The target is a GIY-YIG nuclease family protein from Lachnospiraceae.

Target sequence, possibly a single domain of the protein: MTVKKFERRRVHCTDFSGVYVLHNCKNKKNYVGQSQRVMKRVNDHLTGHGCRDVYRDYKNGDKFYIHTIPFKGSGYRSLNALERDNIAKYSGYTRGYNKTKGNIG

Starting nanobody, numbered straight along the chain rather than by an antibody scheme: QVQLQESGGGLVQAGGSLRLSCAASGSIFSIIVMGWYRQAPGKQRELVAHSFDDGDTNYADSVKGRFTISRDNAKNTVYLQMNSLKPEDTAVYYCNALVRLRSGPYRDYWGQGTQVTVSS

Every structure and outcome here reflects a prediction model's view of the interface, and none was measured in a lab.

The first variant, D108T in the nanobody's CDR3, was strongly disfavored by the calculation. Asp108 had made a hydrogen bond to the target's His23 and lay against its Lys28, with which it formed a salt bridge. With threonine there, the model could not place the nanobody with confidence. Threonine can still hydrogen bond, but it is neutral and branches close to the backbone, so it probably could not stand in for a carboxylate serving both partners. The starting design remained the running best.

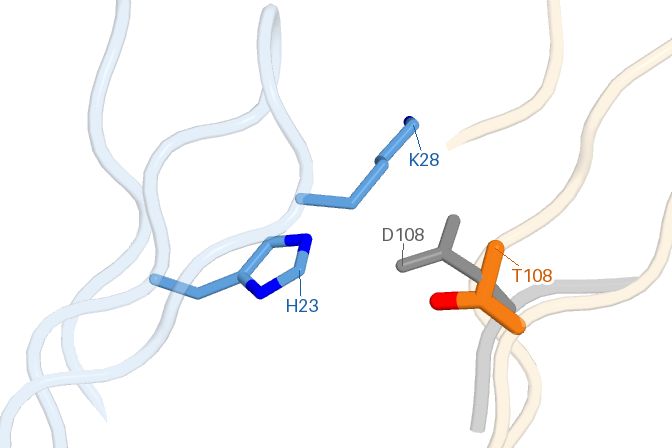
D108T laid onto the earlier design's pose near His23 and Lys28, with the old side chain in gray, the new one in orange and target residues in blue. Each close-up shows one of several predicted models, with close polar atoms joined by dashes; the description keeps to bonds found in a majority of the models.

I32T, in CDR1, made no real difference to predicted binding. Ile32 had rested against the target's Tyr65, and threonine, similar in shape but smaller and more polar, did the same. The binder's Val33 and Asp53 also came into contact with Tyr65, the latter adding a hydrogen bond. These extra contacts brought no net gain, and the mutation was not kept.

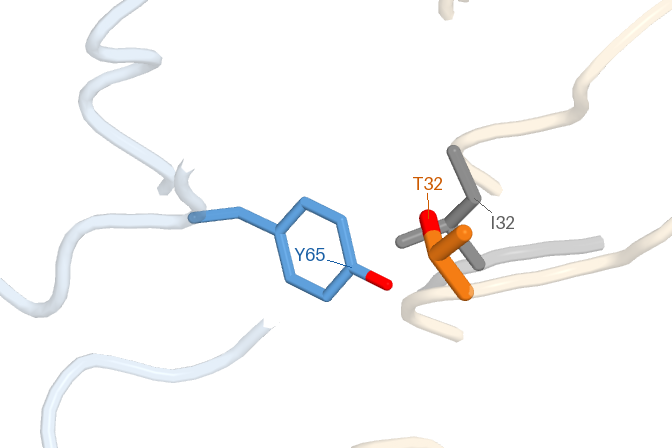
I32T beside the target's Tyr65.

D108E gave a much poorer predicted binder. Glutamate keeps the negative charge that Asp108 offered to the target's His23 and Lys28, yet no reliable pose emerged. Its side chain is longer by a methylene group, which may put the carboxylate in the wrong place to meet both residues. Charge alone was evidently not enough.

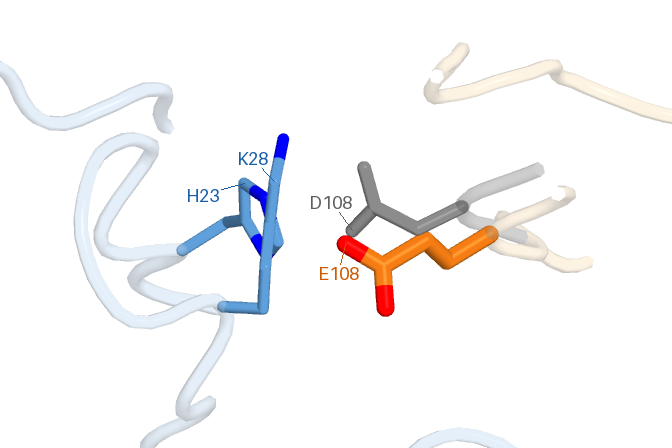
D108E with the target's His23 and Lys28.

The calculation disfavored I32Y. A tyrosine in place of Ile32 might in principle stack on the target's Tyr65, but the model no longer settled on a binding arrangement. Since the smaller threonine had been tolerated, a reasonable inference is that this part of CDR1 has little room for a large ring.

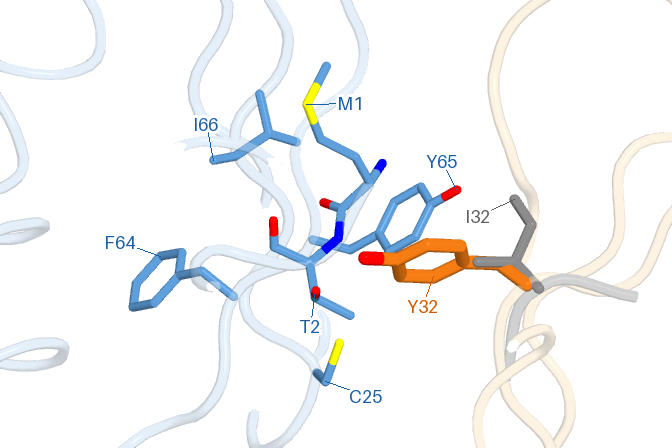
I32Y laid onto the earlier design's pose, among the target's Met1, Thr2, Cys25, Phe64, Tyr65 and Ile66.

Y106S, in CDR3, was expected to hurt binding. The ring of Tyr106 had packed against the target's His23, His67 and Tyr90, a patch of aromatic side chains well suited to a broad, flat partner. Serine keeps a hydroxyl but gives up that whole surface, which probably explains why the variant's pose was uncertain.

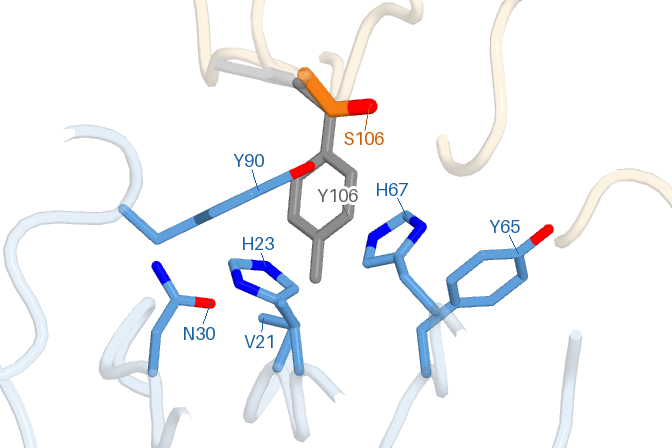
Y106S with the target's Val21, His23, Asn30, Tyr65, His67 and Tyr90.

One position earlier in the loop, P105E produced a better predicted binder. Pro105 had touched the target's Lys89 and Tyr90, whereas glutamate packed against Lys89 alone. A negative side chain is a sensible neighbor for lysine, and removing proline also frees the backbone. No salt bridge appeared, however, so the contacts do not establish the reason for the gain. This variant became the running best, and Glu105 was carried forward.

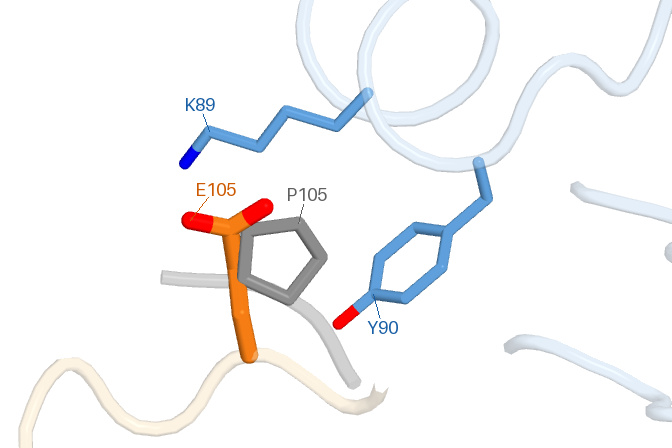
P105E next to the target's Lys89 and Tyr90.

F52Y, in CDR2, was heavily disfavored by the calculation. In the running best, Phe52 lay against the target's Cys25 and Lys63, where a nonpolar ring suits the sulfur of cysteine and the hydrocarbon stem of lysine. Adding just a hydroxyl left the model unsure how the proteins fit together. The tip of the ring may sit where there is neither space nor a hydrogen bonding partner for it.

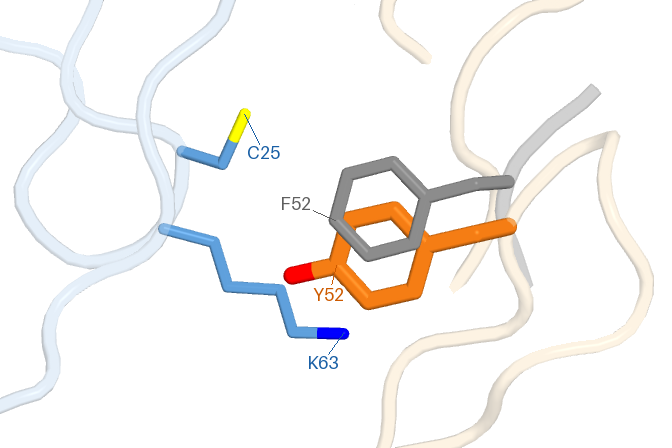
F52Y with the target's Cys25 and Lys63.

With D108S, the nanobody was again a far poorer predicted binder. Serine is small enough that crowding is an unlikely cause, but it has less reach toward the target's His23 and no charge to pair with Lys28. No dependable pose was found, suggesting that a hydroxyl cannot replace the aspartate's hydrogen bond and salt bridge, even on the Glu105 background.

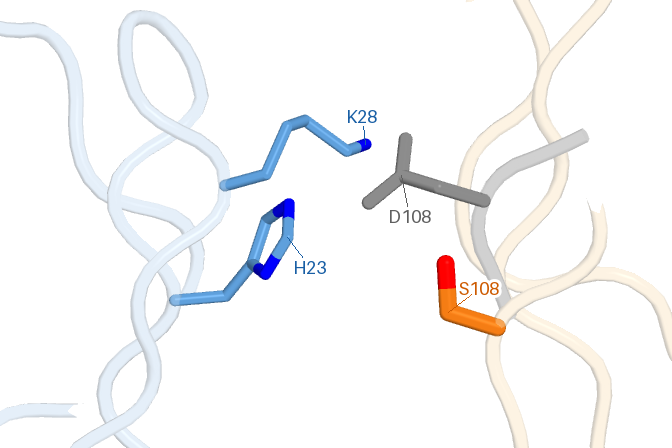
D108S with the target's His23 and Lys28.

N96Y, at the base of CDR3, was expected to hurt a great deal. Asn96 had hydrogen bonded to the target's Lys28, a residue also contacted by the binder's Tyr37, Asp108 and Trp110. The tyrosine variant could not be positioned with any certainty. In such a busy spot, a bulky ring could both remove the amide's hydrogen bond and disturb the other side chains gathered around the lysine.

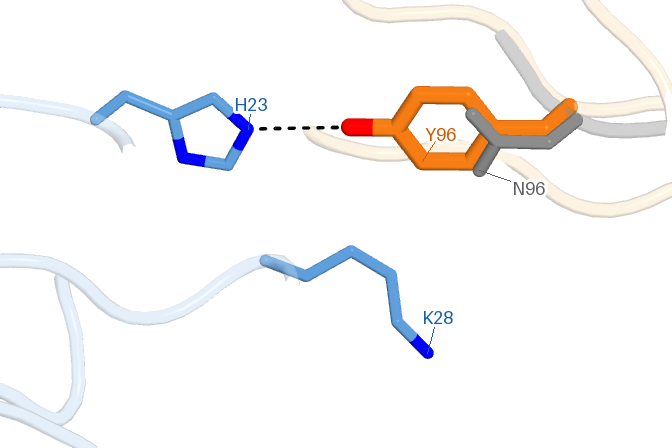
N96Y near the target's His23 and Lys28.

D108E, this time in the design carrying Glu105, was once more strongly disfavored. The contacts of Asp108 with the target's His23 and Lys28 again gave way to an unresolved pose. Seeing this on both backgrounds supports the idea that the length of the acidic side chain matters here.

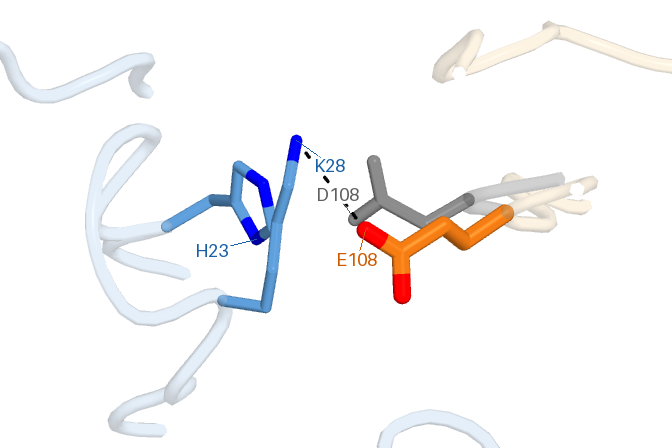
D108E on the Glu105 background, with the target's His23 and Lys28.

The calculation favored L98Y, in CDR3. Leu98 had packed against the target's His23 and Tyr65 in the running best, and tyrosine kept the same partners. The gain may therefore lie in the quality of the packing, since a flat ring can offer aromatic neighbors more surface than a branched aliphatic chain does. Tyr98 joined Glu105 in the new running best.

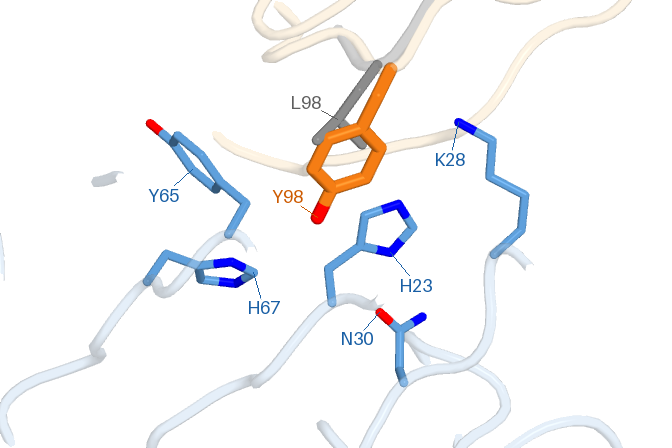
L98Y among the target's His23, Lys28, Asn30, Tyr65 and His67.

D108N made for a much poorer predicted binder, with no convincing pose. Asparagine has nearly the size and shape of aspartate and can still form hydrogen bonds, but it cannot make the salt bridge to the target's Lys28, and it presents a different pattern of donors and acceptors to His23. Glutamate had kept the charge and changed the length, while asparagine did the reverse. Together they suggest that this site needs both properties at once.

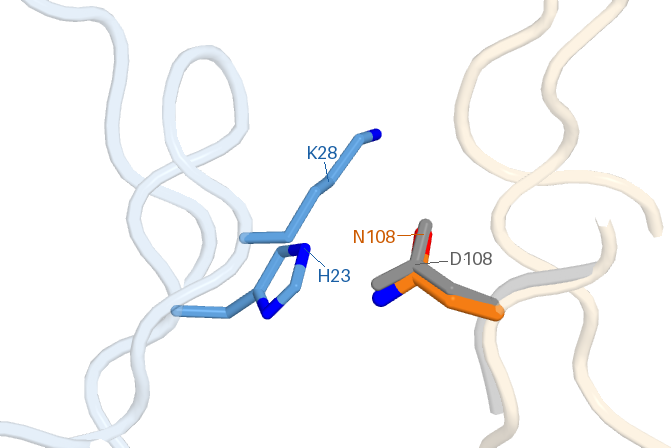
D108N laid onto the earlier design's pose, with the target's His23 and Lys28.

G104W, in CDR3, was sharply disfavored by the calculation. Gly104 had only grazed the target's Tyr90, and putting tryptophan there cost the model its confidence in the complex. That faint contact says little about the cause. The large indole may not fit, or the loop may rely on backbone angles that glycine adopts more easily than other residues.

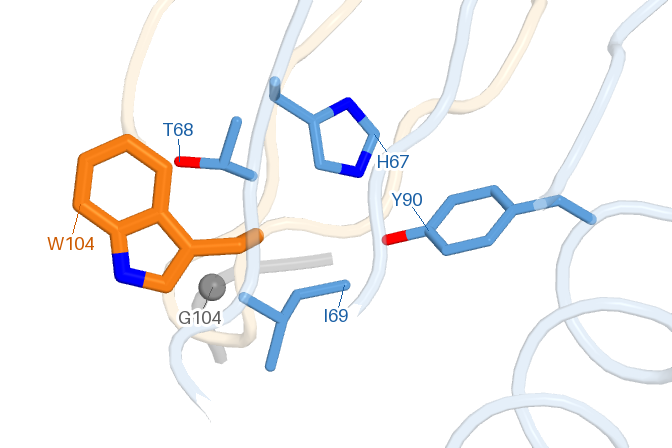
G104W laid onto the earlier design's pose, near the target's His67, Thr68, Ile69 and Tyr90.

Back in CDR1, I32P was expected to help. Proline packed against the target's Tyr65 as isoleucine had, while several CDR2 contacts shifted. The binder's Phe52 gained packing against the target's Thr2, Asp54 hydrogen bonded to that same threonine, and Asp53 hydrogen bonded to Tyr65. Meanwhile, Asp56 lost a salt bridge to the target's Lys63.

Proline is compact, sits well against aromatic rings and restricts the backbone, so it may have helped seat the neighboring loop. The Asp53 hydrogen bond is unlikely to be the whole explanation, because it had also appeared with I32T, to no benefit. The running best now carried Pro32, Tyr98 and Glu105.

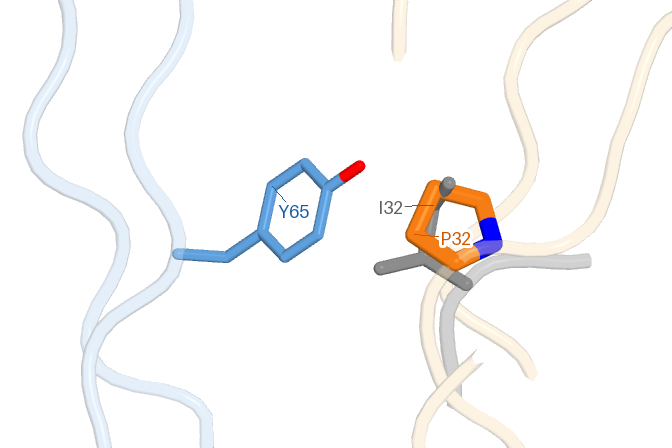
I32P beside the target's Tyr65.

Y98Q was expected to weaken binding greatly. In the current running best, Tyr98 packed against the target's His23, Tyr65 and His67, and also hydrogen bonded to His67. Glutamine retains the ability to hydrogen bond, but the variant had no trustworthy pose. A flexible amide seems a poor substitute for a ring that both covers this patch and holds a polar group at its far end.

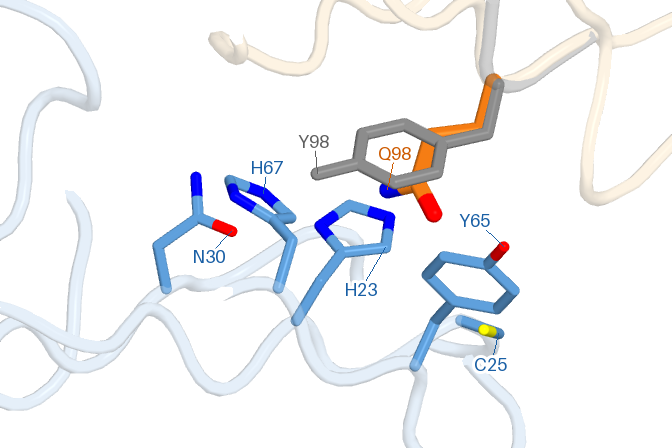
Y98Q laid onto the earlier design's pose, with the target's His23, Cys25, Asn30, Tyr65 and His67.

The calculation also strongly disfavored Y98I, although here it did yield a pose. Isoleucine touched only the target's His23, giving up Tyr65 and His67. The binder's Val33 picked up contact with Tyr65, but hydrogen bonds were lost from Tyr37 to the backbone of the target's Lys26, from Asp53 to Tyr65, and from Asp108 to His23. A shorter hydrophobic side chain apparently could not span the patch, and the effects spread well beyond the mutated residue.

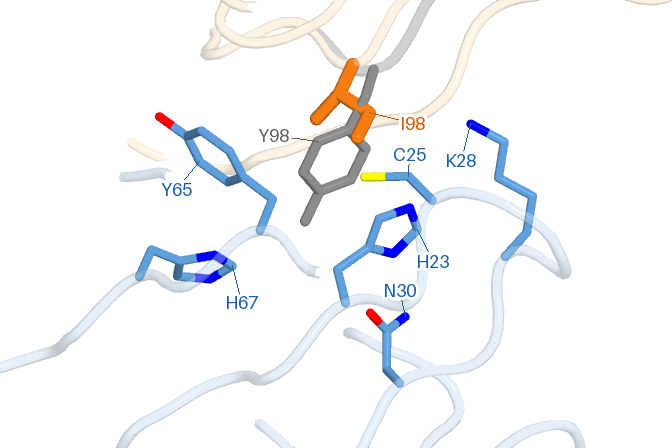
Y98I among the target's His23, Cys25, Lys28, Asn30, Tyr65 and His67.

Y98E gave a far poorer predicted binder as well. Glutamate packed against the target's His23, hydrogen bonded to it and formed a salt bridge with Lys28. Elsewhere, the binder's Tyr37 gained a hydrogen bond to Lys28, and Val33 met Tyr65. But position 98 no longer reached Tyr65 or His67, and Asp108 lost its hydrogen bond to His23. The new carboxylate may have competed with Asp108 for the same partners while leaving the aromatic patch poorly covered. New polar contacts did not make up for what they displaced, and Tyr98 stayed.

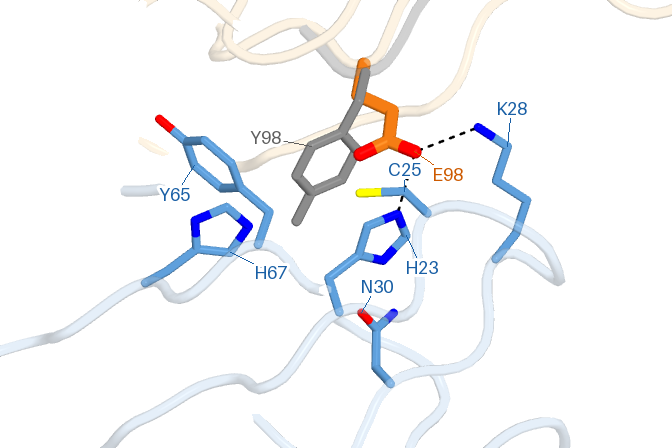
Y98E among the target's His23, Cys25, Lys28, Asn30, Tyr65 and His67.

D56K, in CDR2, was expected to hurt badly. In the running best, Asp56 formed a salt bridge with the target's Lys4, having paired with Lys63 before Pro32 was introduced. Reversing its charge left the nanobody without a well-defined placement. The likely reason is electrostatic, as an attraction was replaced by repulsion near the target's lysines.

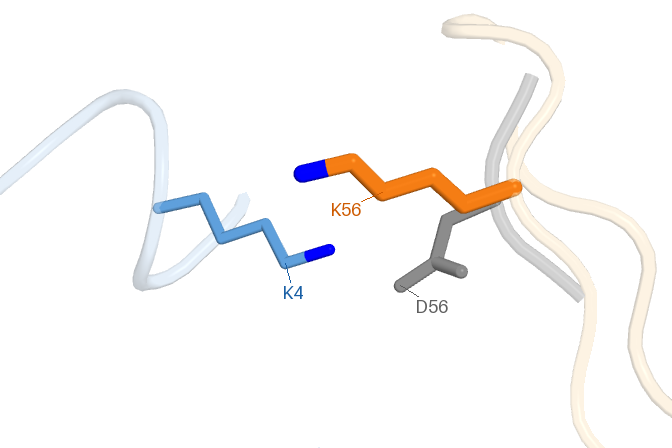
D56K laid onto the earlier design's pose, near the target's Lys4.

D108Y was strongly disfavored, and the model again failed to find a secure pose. Tyrosine removes the charge that paired with the target's Lys28 and puts a large ring where a short side chain had hydrogen bonded to His23. Like the other substitutions at this position, it lacks the combination of short reach and negative charge that the site appears to require.

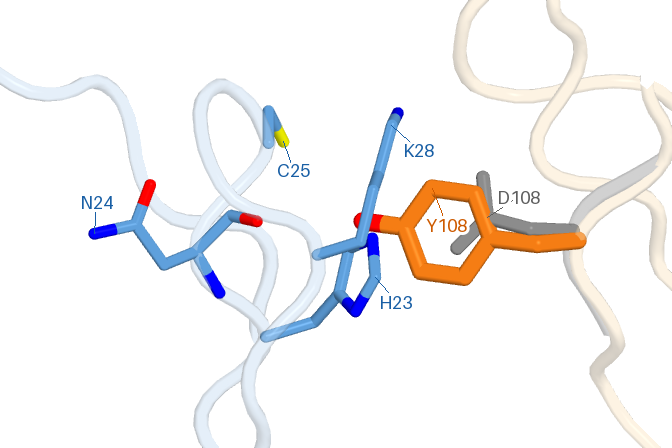
D108Y laid onto the earlier design's pose, with the target's His23, Asn24, Cys25 and Lys28.

The best design overall carried I32P/L98Y/P105E. It was a much better predicted binder than the starting nanobody, and its interface was modelled with confidence.

Final sequence: QVQLQESGGGLVQAGGSLRLSCAASGSIFSIPVMGWYRQAPGKQRELVAHSFDDGDTNYADSVKGRFTISRDNAKNTVYLQMNSLKPEDTAVYYCNAYVRLRSGEYRDYWGQGTQVTVSS

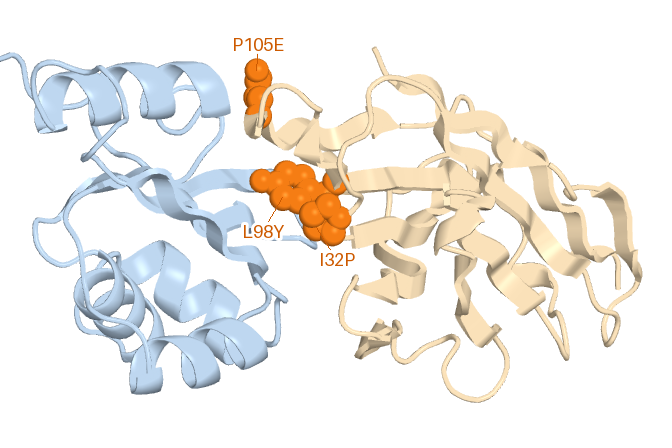
The final complex, with the target in pale blue, the binder in pale orange and the side chains that differ from the start as orange spheres.

The predictions favor a binder that meets the target's His23 and Lys28 with precise polar chemistry. Aspartate at binder position 108 engaged both, and threonine, serine, asparagine, glutamate and tyrosine were all strongly disfavored in its place. The small amide of Asn96 also suited Lys28. Framework residues completed this region, with Tyr37 and Trp110 packing on the lysine and Tyr37 hydrogen bonding to the backbone of the target's Cys25 and Lys26, though neither was tested by mutation.

For the target's patch of His23, Tyr65, His67 and Tyr90, the calculations prefer aromatic side chains, with tyrosine at binder positions 98 and 106. Position 32 is best served by a compact residue against Tyr65, proline above all among those tried, and position 52 by a plain phenylalanine ring against the target's Thr2, Cys25 and Lys63. Acidic side chains are favored at position 56, facing the target's Lys4, and at position 105, beside its Lys89.

The changes expected to hurt are added bulk at binder positions 32, 96 and 104, a hydroxyl on the ring at 52, a positive charge at 56, loss of the ring at 98 or 106, and any of the tested replacements for Asp108. Even on this lysine-rich surface, the predictions favor negative charge only where it adds to the existing contacts without displacing the aromatic packing at the center.